# Side-chain replacements in a minibinder for a DUF2384 protein

The target is a DUF2384 domain-containing protein from Flavobacteriaceae.

Target sequence: MSLNPDDLHPLLSYFEECHEGDLLSFAQWLDKAVYMFHYLPMDAFSELERQNTCHVLMELKEAVLKIHGGQW

Starting binder sequence: SEEEGNRFVDEMISFLEELLEEVETGEIGKEYFNDVIIVLAVIAVEVLKSGASDKTISRALRKIAEVLKEVKYKRSQ

Backbone model:
Amino acid sequence: MSLNPDDLHPLLSYFEECHEGDLLSFAQWLDKAVYMFHYLPMDAFSELERQNTCHVLMELKEAVLKIHGGQW
Amino acid sequence: SEEEGNRFVDEMISFLEELLEEVETGEIGKEYFNDVIIVLAVIAVEVLKSGASDKTISRALRKIAEVLKEVKYKRSQ
């Protein structure tokens, strides 16, 4: 199946509906997700994988904040 | 339930695999990369809230990382 930019619309619409398009409050939710993930006992993850995944979530938060600030 | 969570996350993984391919090939161009990042963040939050198994959540987060890495690579070109 081929994805095109219009296929992003359902998830973007969900973001608008659930977070009212507020990127700052969404970044705060990502902070909470990082906190939860860091402390959850997850058997599928080695310690290194856990650290790497937390890093990805933090990078997503930083990217969202850059979009909010008009810097990306 | 965990079963419902796993099904939701498996659907998101399939979406992420297609998204990665389209970013890699250039079918989704740089003008959409902010939208892609927002979508990745939405999926990450929903995956963590899904009730899916640790293994399934792990698979999704790894795929999200792959897409984000490709977006960053393409933006730097």

All structures and binding outcomes here are computed predictions and have not been measured.

## K55F

What happens when Lys55 in the binder's third helix becomes phenylalanine? The calculation rates K55F about level with the starting design, which remains the parent sequence. Both side chains only graze target Ala44, so the ring probably has little surface to bury. A new contact between binder Glu22 and target Ser2 brings no evident advantage.

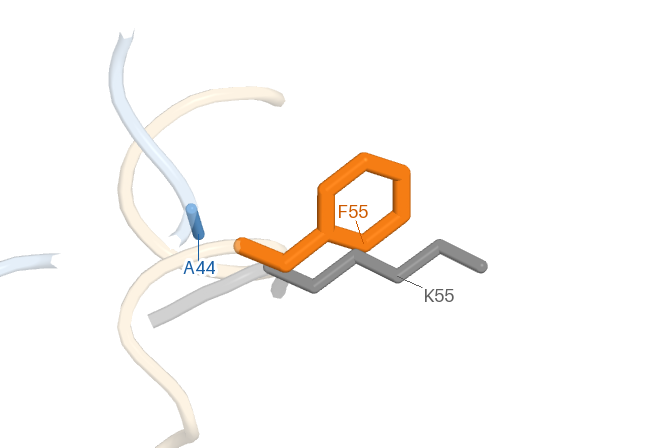
K55F beside target Ala44, with the old side chain in gray, the new one in orange and target residues in blue. Here and below, any dashes link polar atoms that lie close in one sampled model; the text counts only contacts that most of the models share.

## E46W

How does tryptophan fare in place of Glu46 in the binder's second helix? E46W is disfavored by the calculation and is dropped. The glutamate lies against target Tyr14 and hydrogen-bonds to it, whereas the variant cannot be placed reliably on the target. Trading a hydrogen-bond acceptor for a bulky ring is a plausible cause.

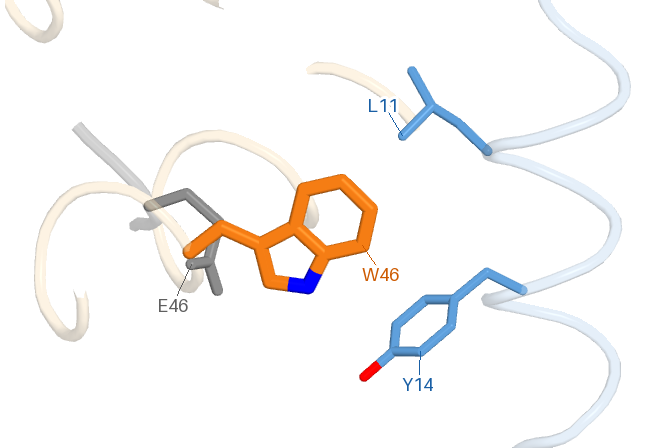
E46W with target Leu11 and Tyr14.

## S58A

Does it matter if Ser58 in the binder's third helix loses its hydroxyl? S58A makes no real difference to the prediction, and the parent sequence stands. Alanine rests against target Phe45 just as serine does, suggesting that this contact needs no polar group.

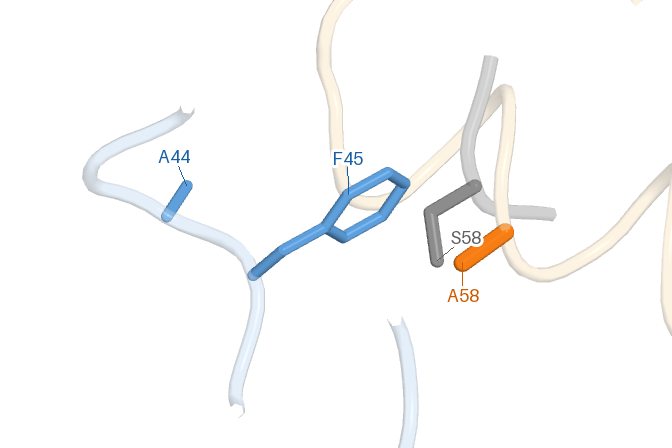
S58A with target Ala44 and Phe45.

## A41L/I43Y

What follows from enlarging both Ala41 and Ile43 in the binder's second helix? The calculation disfavors A41L/I43Y, so neither replacement is kept. In the parent sequence, Ala41 sits against target Phe26 and Leu30, and Ile43 against target Leu11. The variant yields no trustworthy bound structure. Crowding is a reasonable guess, but either replacement could be responsible.

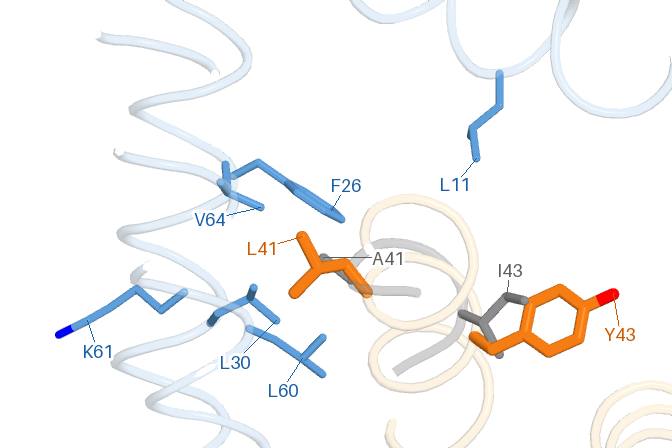
A41L/I43Y with target residues including Leu11, Phe26, Leu30 and Leu60.

## N34D

What does a negative charge do at Asn34 in the binder's second helix? N34D is neither favored nor disfavored, and asparagine stays. The two side chains are similar in shape and both touch target Ile67, so this contact seems indifferent to the added charge.

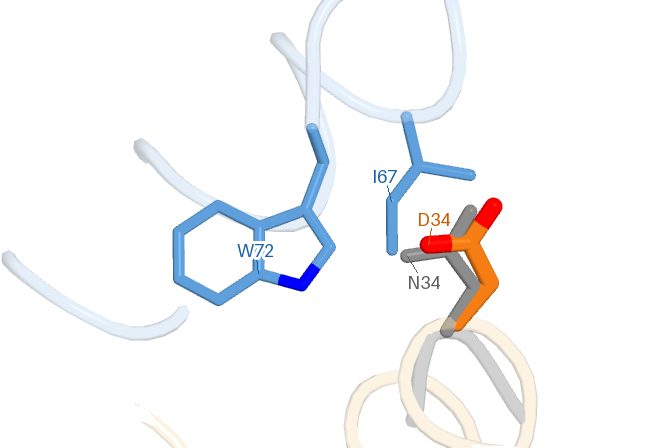
N34D with target Ile67 and Trp72.

## L61F

How does an aromatic ring compare with Leu61 in the binder's third helix? L61F is favored by the calculation and enters the parent sequence. Leucine reaches only target Thr53, while phenylalanine keeps that contact and extends to target Val56 and Leu57. The larger side chain probably covers hydrophobic surface that leucine leaves unused.

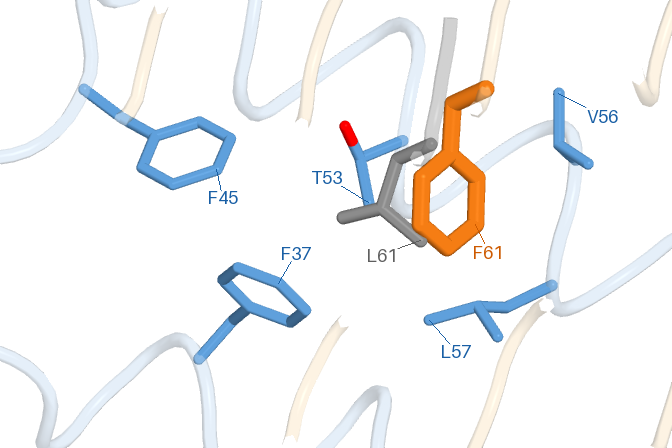
L61F with target residues including Thr53, Val56 and Leu57.

## L68P

What if proline replaces Leu68 in the binder's third helix? L68P is disfavored and set aside. Leucine lies against target Glu59 and Leu60, but the variant has no dependable modelled position. Proline lacks the backbone NH needed for helical hydrogen bonding, so it may distort the helix as well as remove packing.

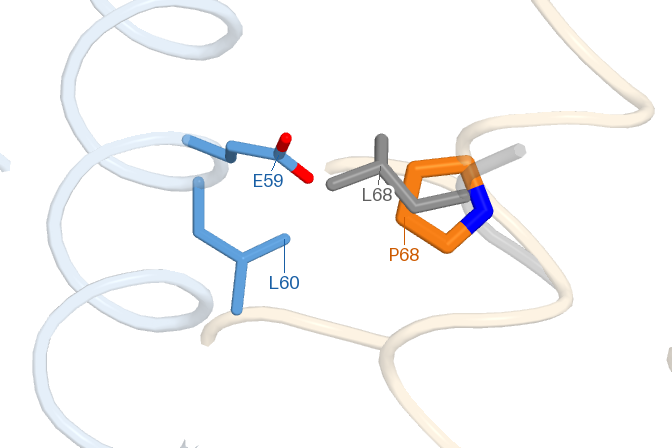
L68P with target Glu59 and Leu60.

## V45L

What comes of lengthening Val45 in the binder's second helix? The calculation favors V45L, and it is carried forward. Valine contacts target Phe26 and Trp29. Leucine keeps both and adds target Leu30, with which binder Ala41 also regains contact in this step. The extra reach probably fills this hydrophobic patch more fully, and leucine's greater preference for helices may contribute.

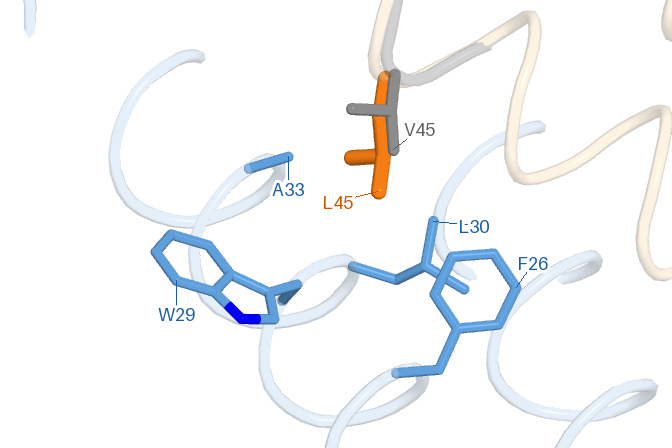
V45L with target Phe26, Trp29, Leu30 and Ala33.

## I38G

How does the binder respond to glycine at Ile38 in its second helix? I38G is strongly disfavored, leaving the parent sequence unchanged. Isoleucine nestles among target Leu12, Phe15 and Leu23, and without it no reliable complex emerges. Glycine likely leaves a hydrophobic cavity and may also loosen the helix.

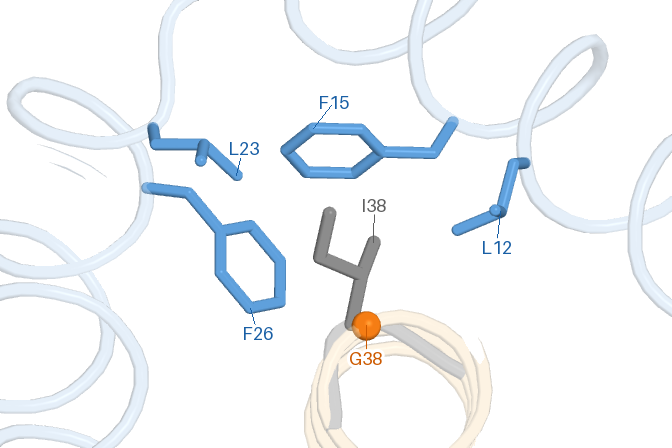
I38G with target Leu12, Phe15, Leu23 and Phe26.

## L68A

Can alanine stand in for Leu68 in the binder's third helix? The calculation disfavors L68A, so leucine remains. The contacts with target Glu59 and Leu60 disappear, and alanine finds no lasting partner. Because alanine suits helices well, this step suggests that the side chain's packing matters in its own right.

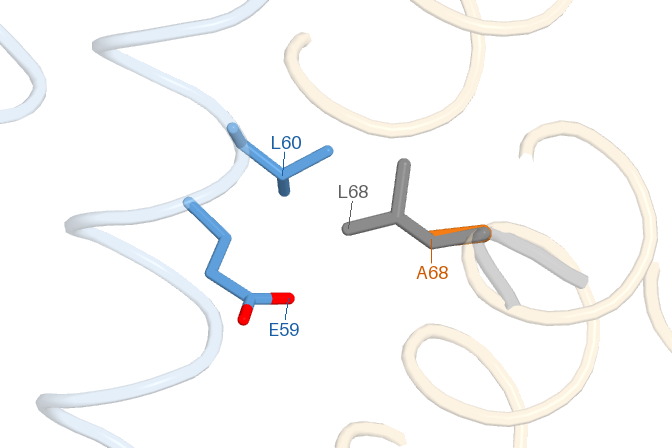
L68A with target Glu59 and Leu60.

## I38W

What does tryptophan do in place of binder Ile38? I38W is heavily disfavored by the calculation and is discarded. Isoleucine's fit against target Leu12, Phe15 and Leu23 gives way to a complex too uncertain to interpret. Taken with the glycine result, this suggests a pocket that needs filling but has limited room.

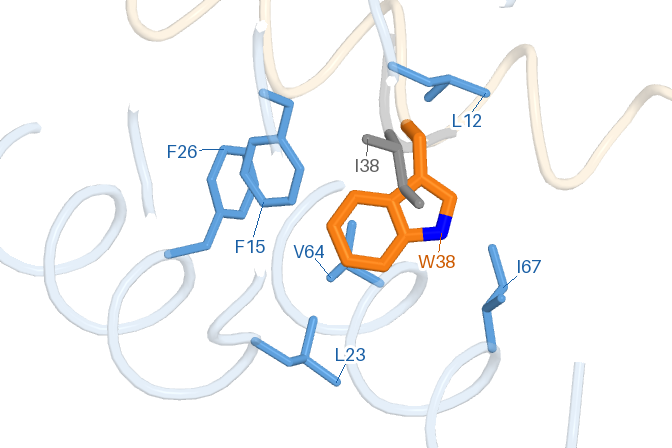
I38W with target residues including Leu12, Phe15, Leu23 and Phe26.

## E18N/E22S

What happens when Glu18 and Glu22 in the binder's first helix become shorter and uncharged? E18N/E22S is favored, giving a new parent sequence. Both glutamates simply lean on target Leu3. Asn18 keeps that contact, touches target Met1 and hydrogen-bonds to the Met1 backbone. Ser22 stays against Leu3 and hydrogen-bonds to its backbone, while Ile28 in the binder's loop also gains contact with Leu3.

Short polar groups may be well placed to hold the target's N-terminal loop, whose backbone is available for hydrogen bonding. Neither replacement is tested alone, so the credit belongs to the pair.

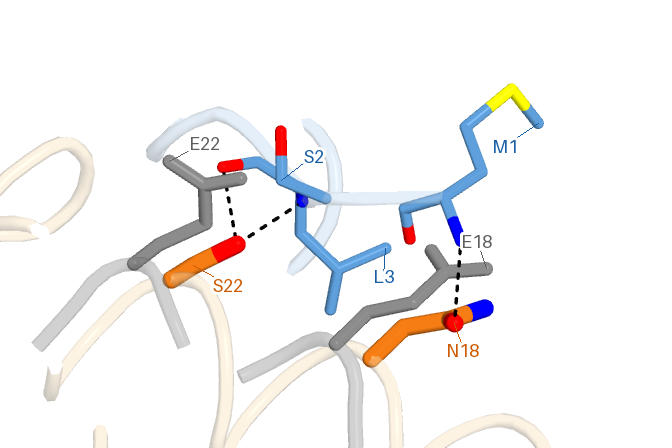
E18N/E22S with target Met1, Ser2 and Leu3.

## V39A

What is the effect of trimming Val39 in the binder's second helix? V39A comes out about even and is not adopted. Valine meets target Leu8, Leu11 and Leu12, while alanine retains only Leu11. New contacts may offset the loss: binder Val42 reaches target Leu11, binder Lys49 hydrogen-bonds to target Tyr14, and binder Arg75 to the backbone of target Trp72.

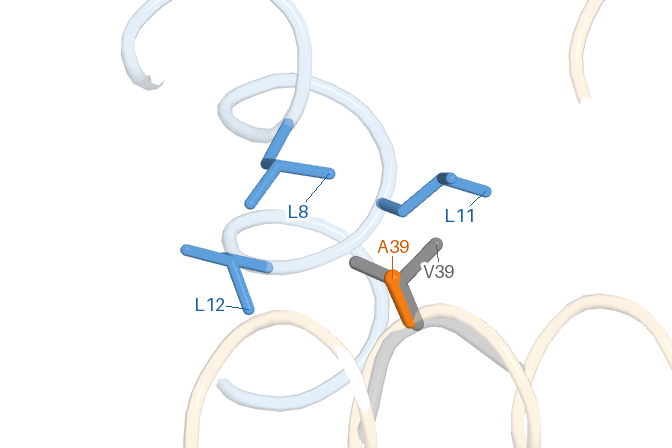
V39A with target Leu8, Leu11 and Leu12.

## I38L

How does leucine compare with its isomer at binder Ile38? I38L is disfavored by the calculation, and isoleucine stays. Leucine still touches target Leu12 and Leu23 but exchanges Phe15 for Phe26, and binder Ile37 loses its contact with target Trp72. Since size is unchanged, the pocket appears sensitive to where the side chain branches.

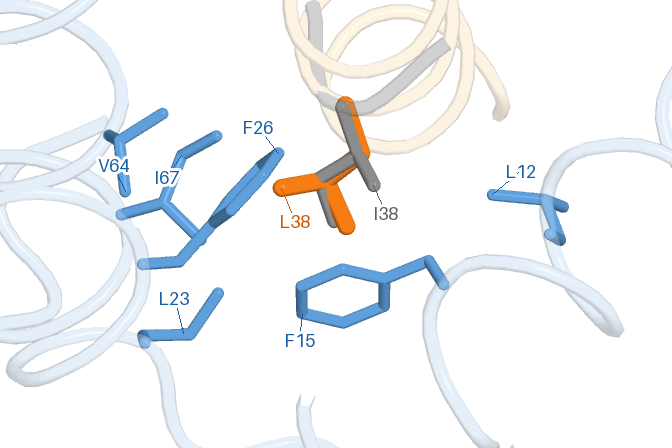
I38L with target residues including Leu12, Phe15, Leu23 and Phe26.

## I57V/L68I

What do conservative replacements at Ile57 and Leu68 do to the binder's third helix? I57V/L68I leaves the prediction about the same, so the parent sequence is retained. Val57 preserves the contact with target Phe45, and Ile68 keeps target Leu60 but not Glu59. Binder Ile37 and Leu40 also lose touch with target Ala63 and Leu60, respectively. The contacts do not explain why these losses cost so little.

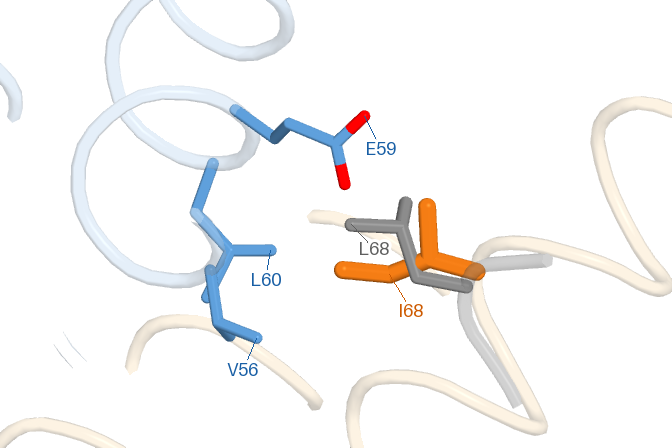
L68I with target Val56, Glu59 and Leu60.

## I38G/R62E

What if glycine at binder Ile38 accompanies a charge reversal at Arg62 in the third helix? The calculation strongly disfavors I38G/R62E, and both are dropped. Gly38 loses target Leu12 and Leu23 and scarcely reaches Phe15. Arginine's salt bridge to target Glu49 is gone, and Glu62 makes no persistent contact. Binder Ala41, Ser58 and Lys72 also part from target Leu30, Phe45 and Trp72, respectively. I38G alone carries a large penalty, so this step says little about R62E.

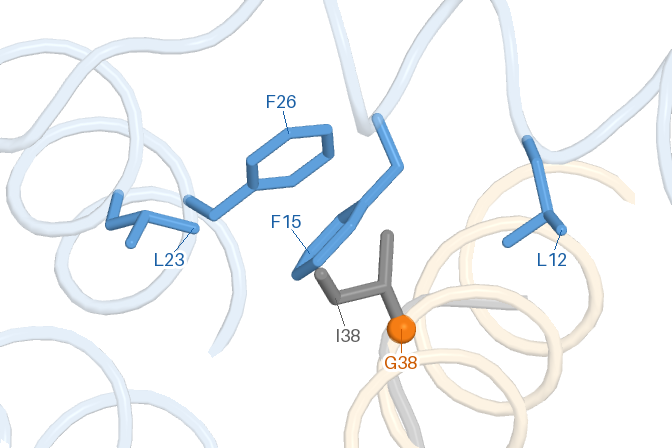
I38G with target Leu12, Phe15, Leu23 and Phe26.

## D54A/R62N

What results from removing the charges at Asp54 and Arg62 in the binder's third helix? D54A/R62N is favored by the calculation and joins the parent sequence. Asp54 contacts target Met42, Ala44 and Phe45 and hydrogen-bonds to the backbone of target Asp43, whereas Ala54 keeps only Ala44 and Phe45. Asn62 gives up the salt bridge to target Glu49 and just brushes target Asn52. Binder Ser58 shifts from target Phe45 to Glu49.

These changes, mostly losses, do not account for the outcome. Alanine may sit more comfortably than a carboxylate beside a loop of nonpolar and acidic residues, but the two replacements cannot be judged separately.

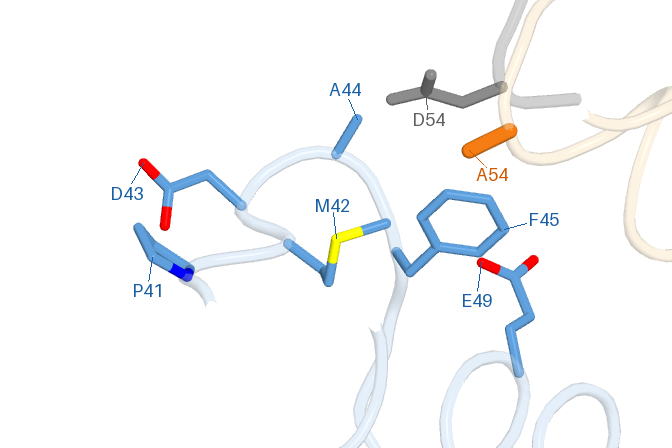
D54A with target residues including Met42, Asp43, Ala44 and Phe45.

## L48A

How does alanine fare at Leu48 in the binder's second helix? The calculation shows no clear preference, and L48A is not carried forward. Leucine touches target Phe37 and Leu57, while alanine keeps only Phe37. Binder Ile57 and Phe61 both gain contact with Phe37, which may compensate.

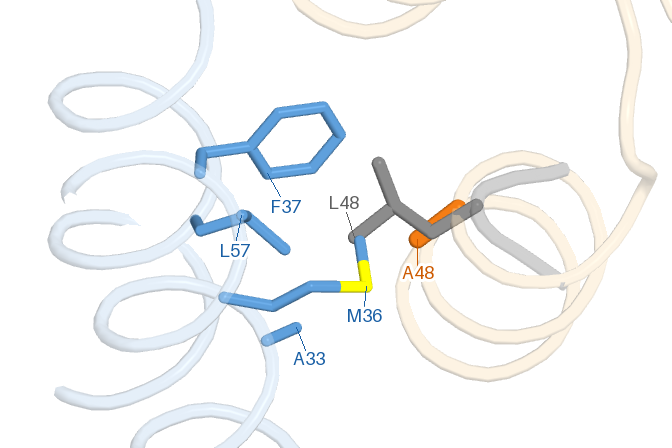
L48A with target Ala33, Met36, Phe37 and Leu57.

## The resulting design

The best design of the series combines E18N/E22S/V45L/D54A/L61F/R62N. The calculation favors it over the start by a large margin, and its interface is predicted with confidence.

Final binder sequence: SEEEGNRFVDEMISFLENLLESVETGEIGKEYFNDVIIVLAVIALEVLKSGASAKTISRAFNKIAEVLKEVKYKRSQ

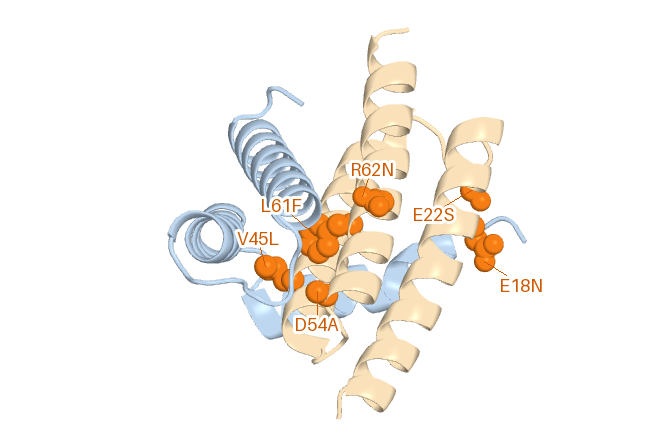
The whole final complex, with the target in pale blue, the binder in pale orange and side chains that differ from the start as orange spheres.

## What this target wants from a binder

The predictions favor a closely fitted hydrophobic face on the binder's second helix. Position 38 prefers isoleucine, set among target Leu12, Phe15 and Leu23, to every alternative tried. Leucine is preferred to valine at position 45, against target Phe26, Trp29 and Leu30. Beside it, binder Glu46 supplies a hydrogen bond to target Tyr14.

On the third helix, the predictions favor phenylalanine at position 61, across target Thr53, Val56 and Leu57, and a sizeable aliphatic side chain at position 68, near target Glu59 and Leu60. Smaller, uncharged binder residues are favored in two pairs: Asn18 with Ser22, which hydrogen-bond to the target's N-terminal backbone, and Ala54 with Asn62. The replacements tried at binder positions 34, 39, 48, 55 and 58 make little computed difference.

The predictions argue against glycine, tryptophan or leucine at binder position 38, proline or alanine at 68, tryptophan at 46, and the combined bulk of A41L/I43Y.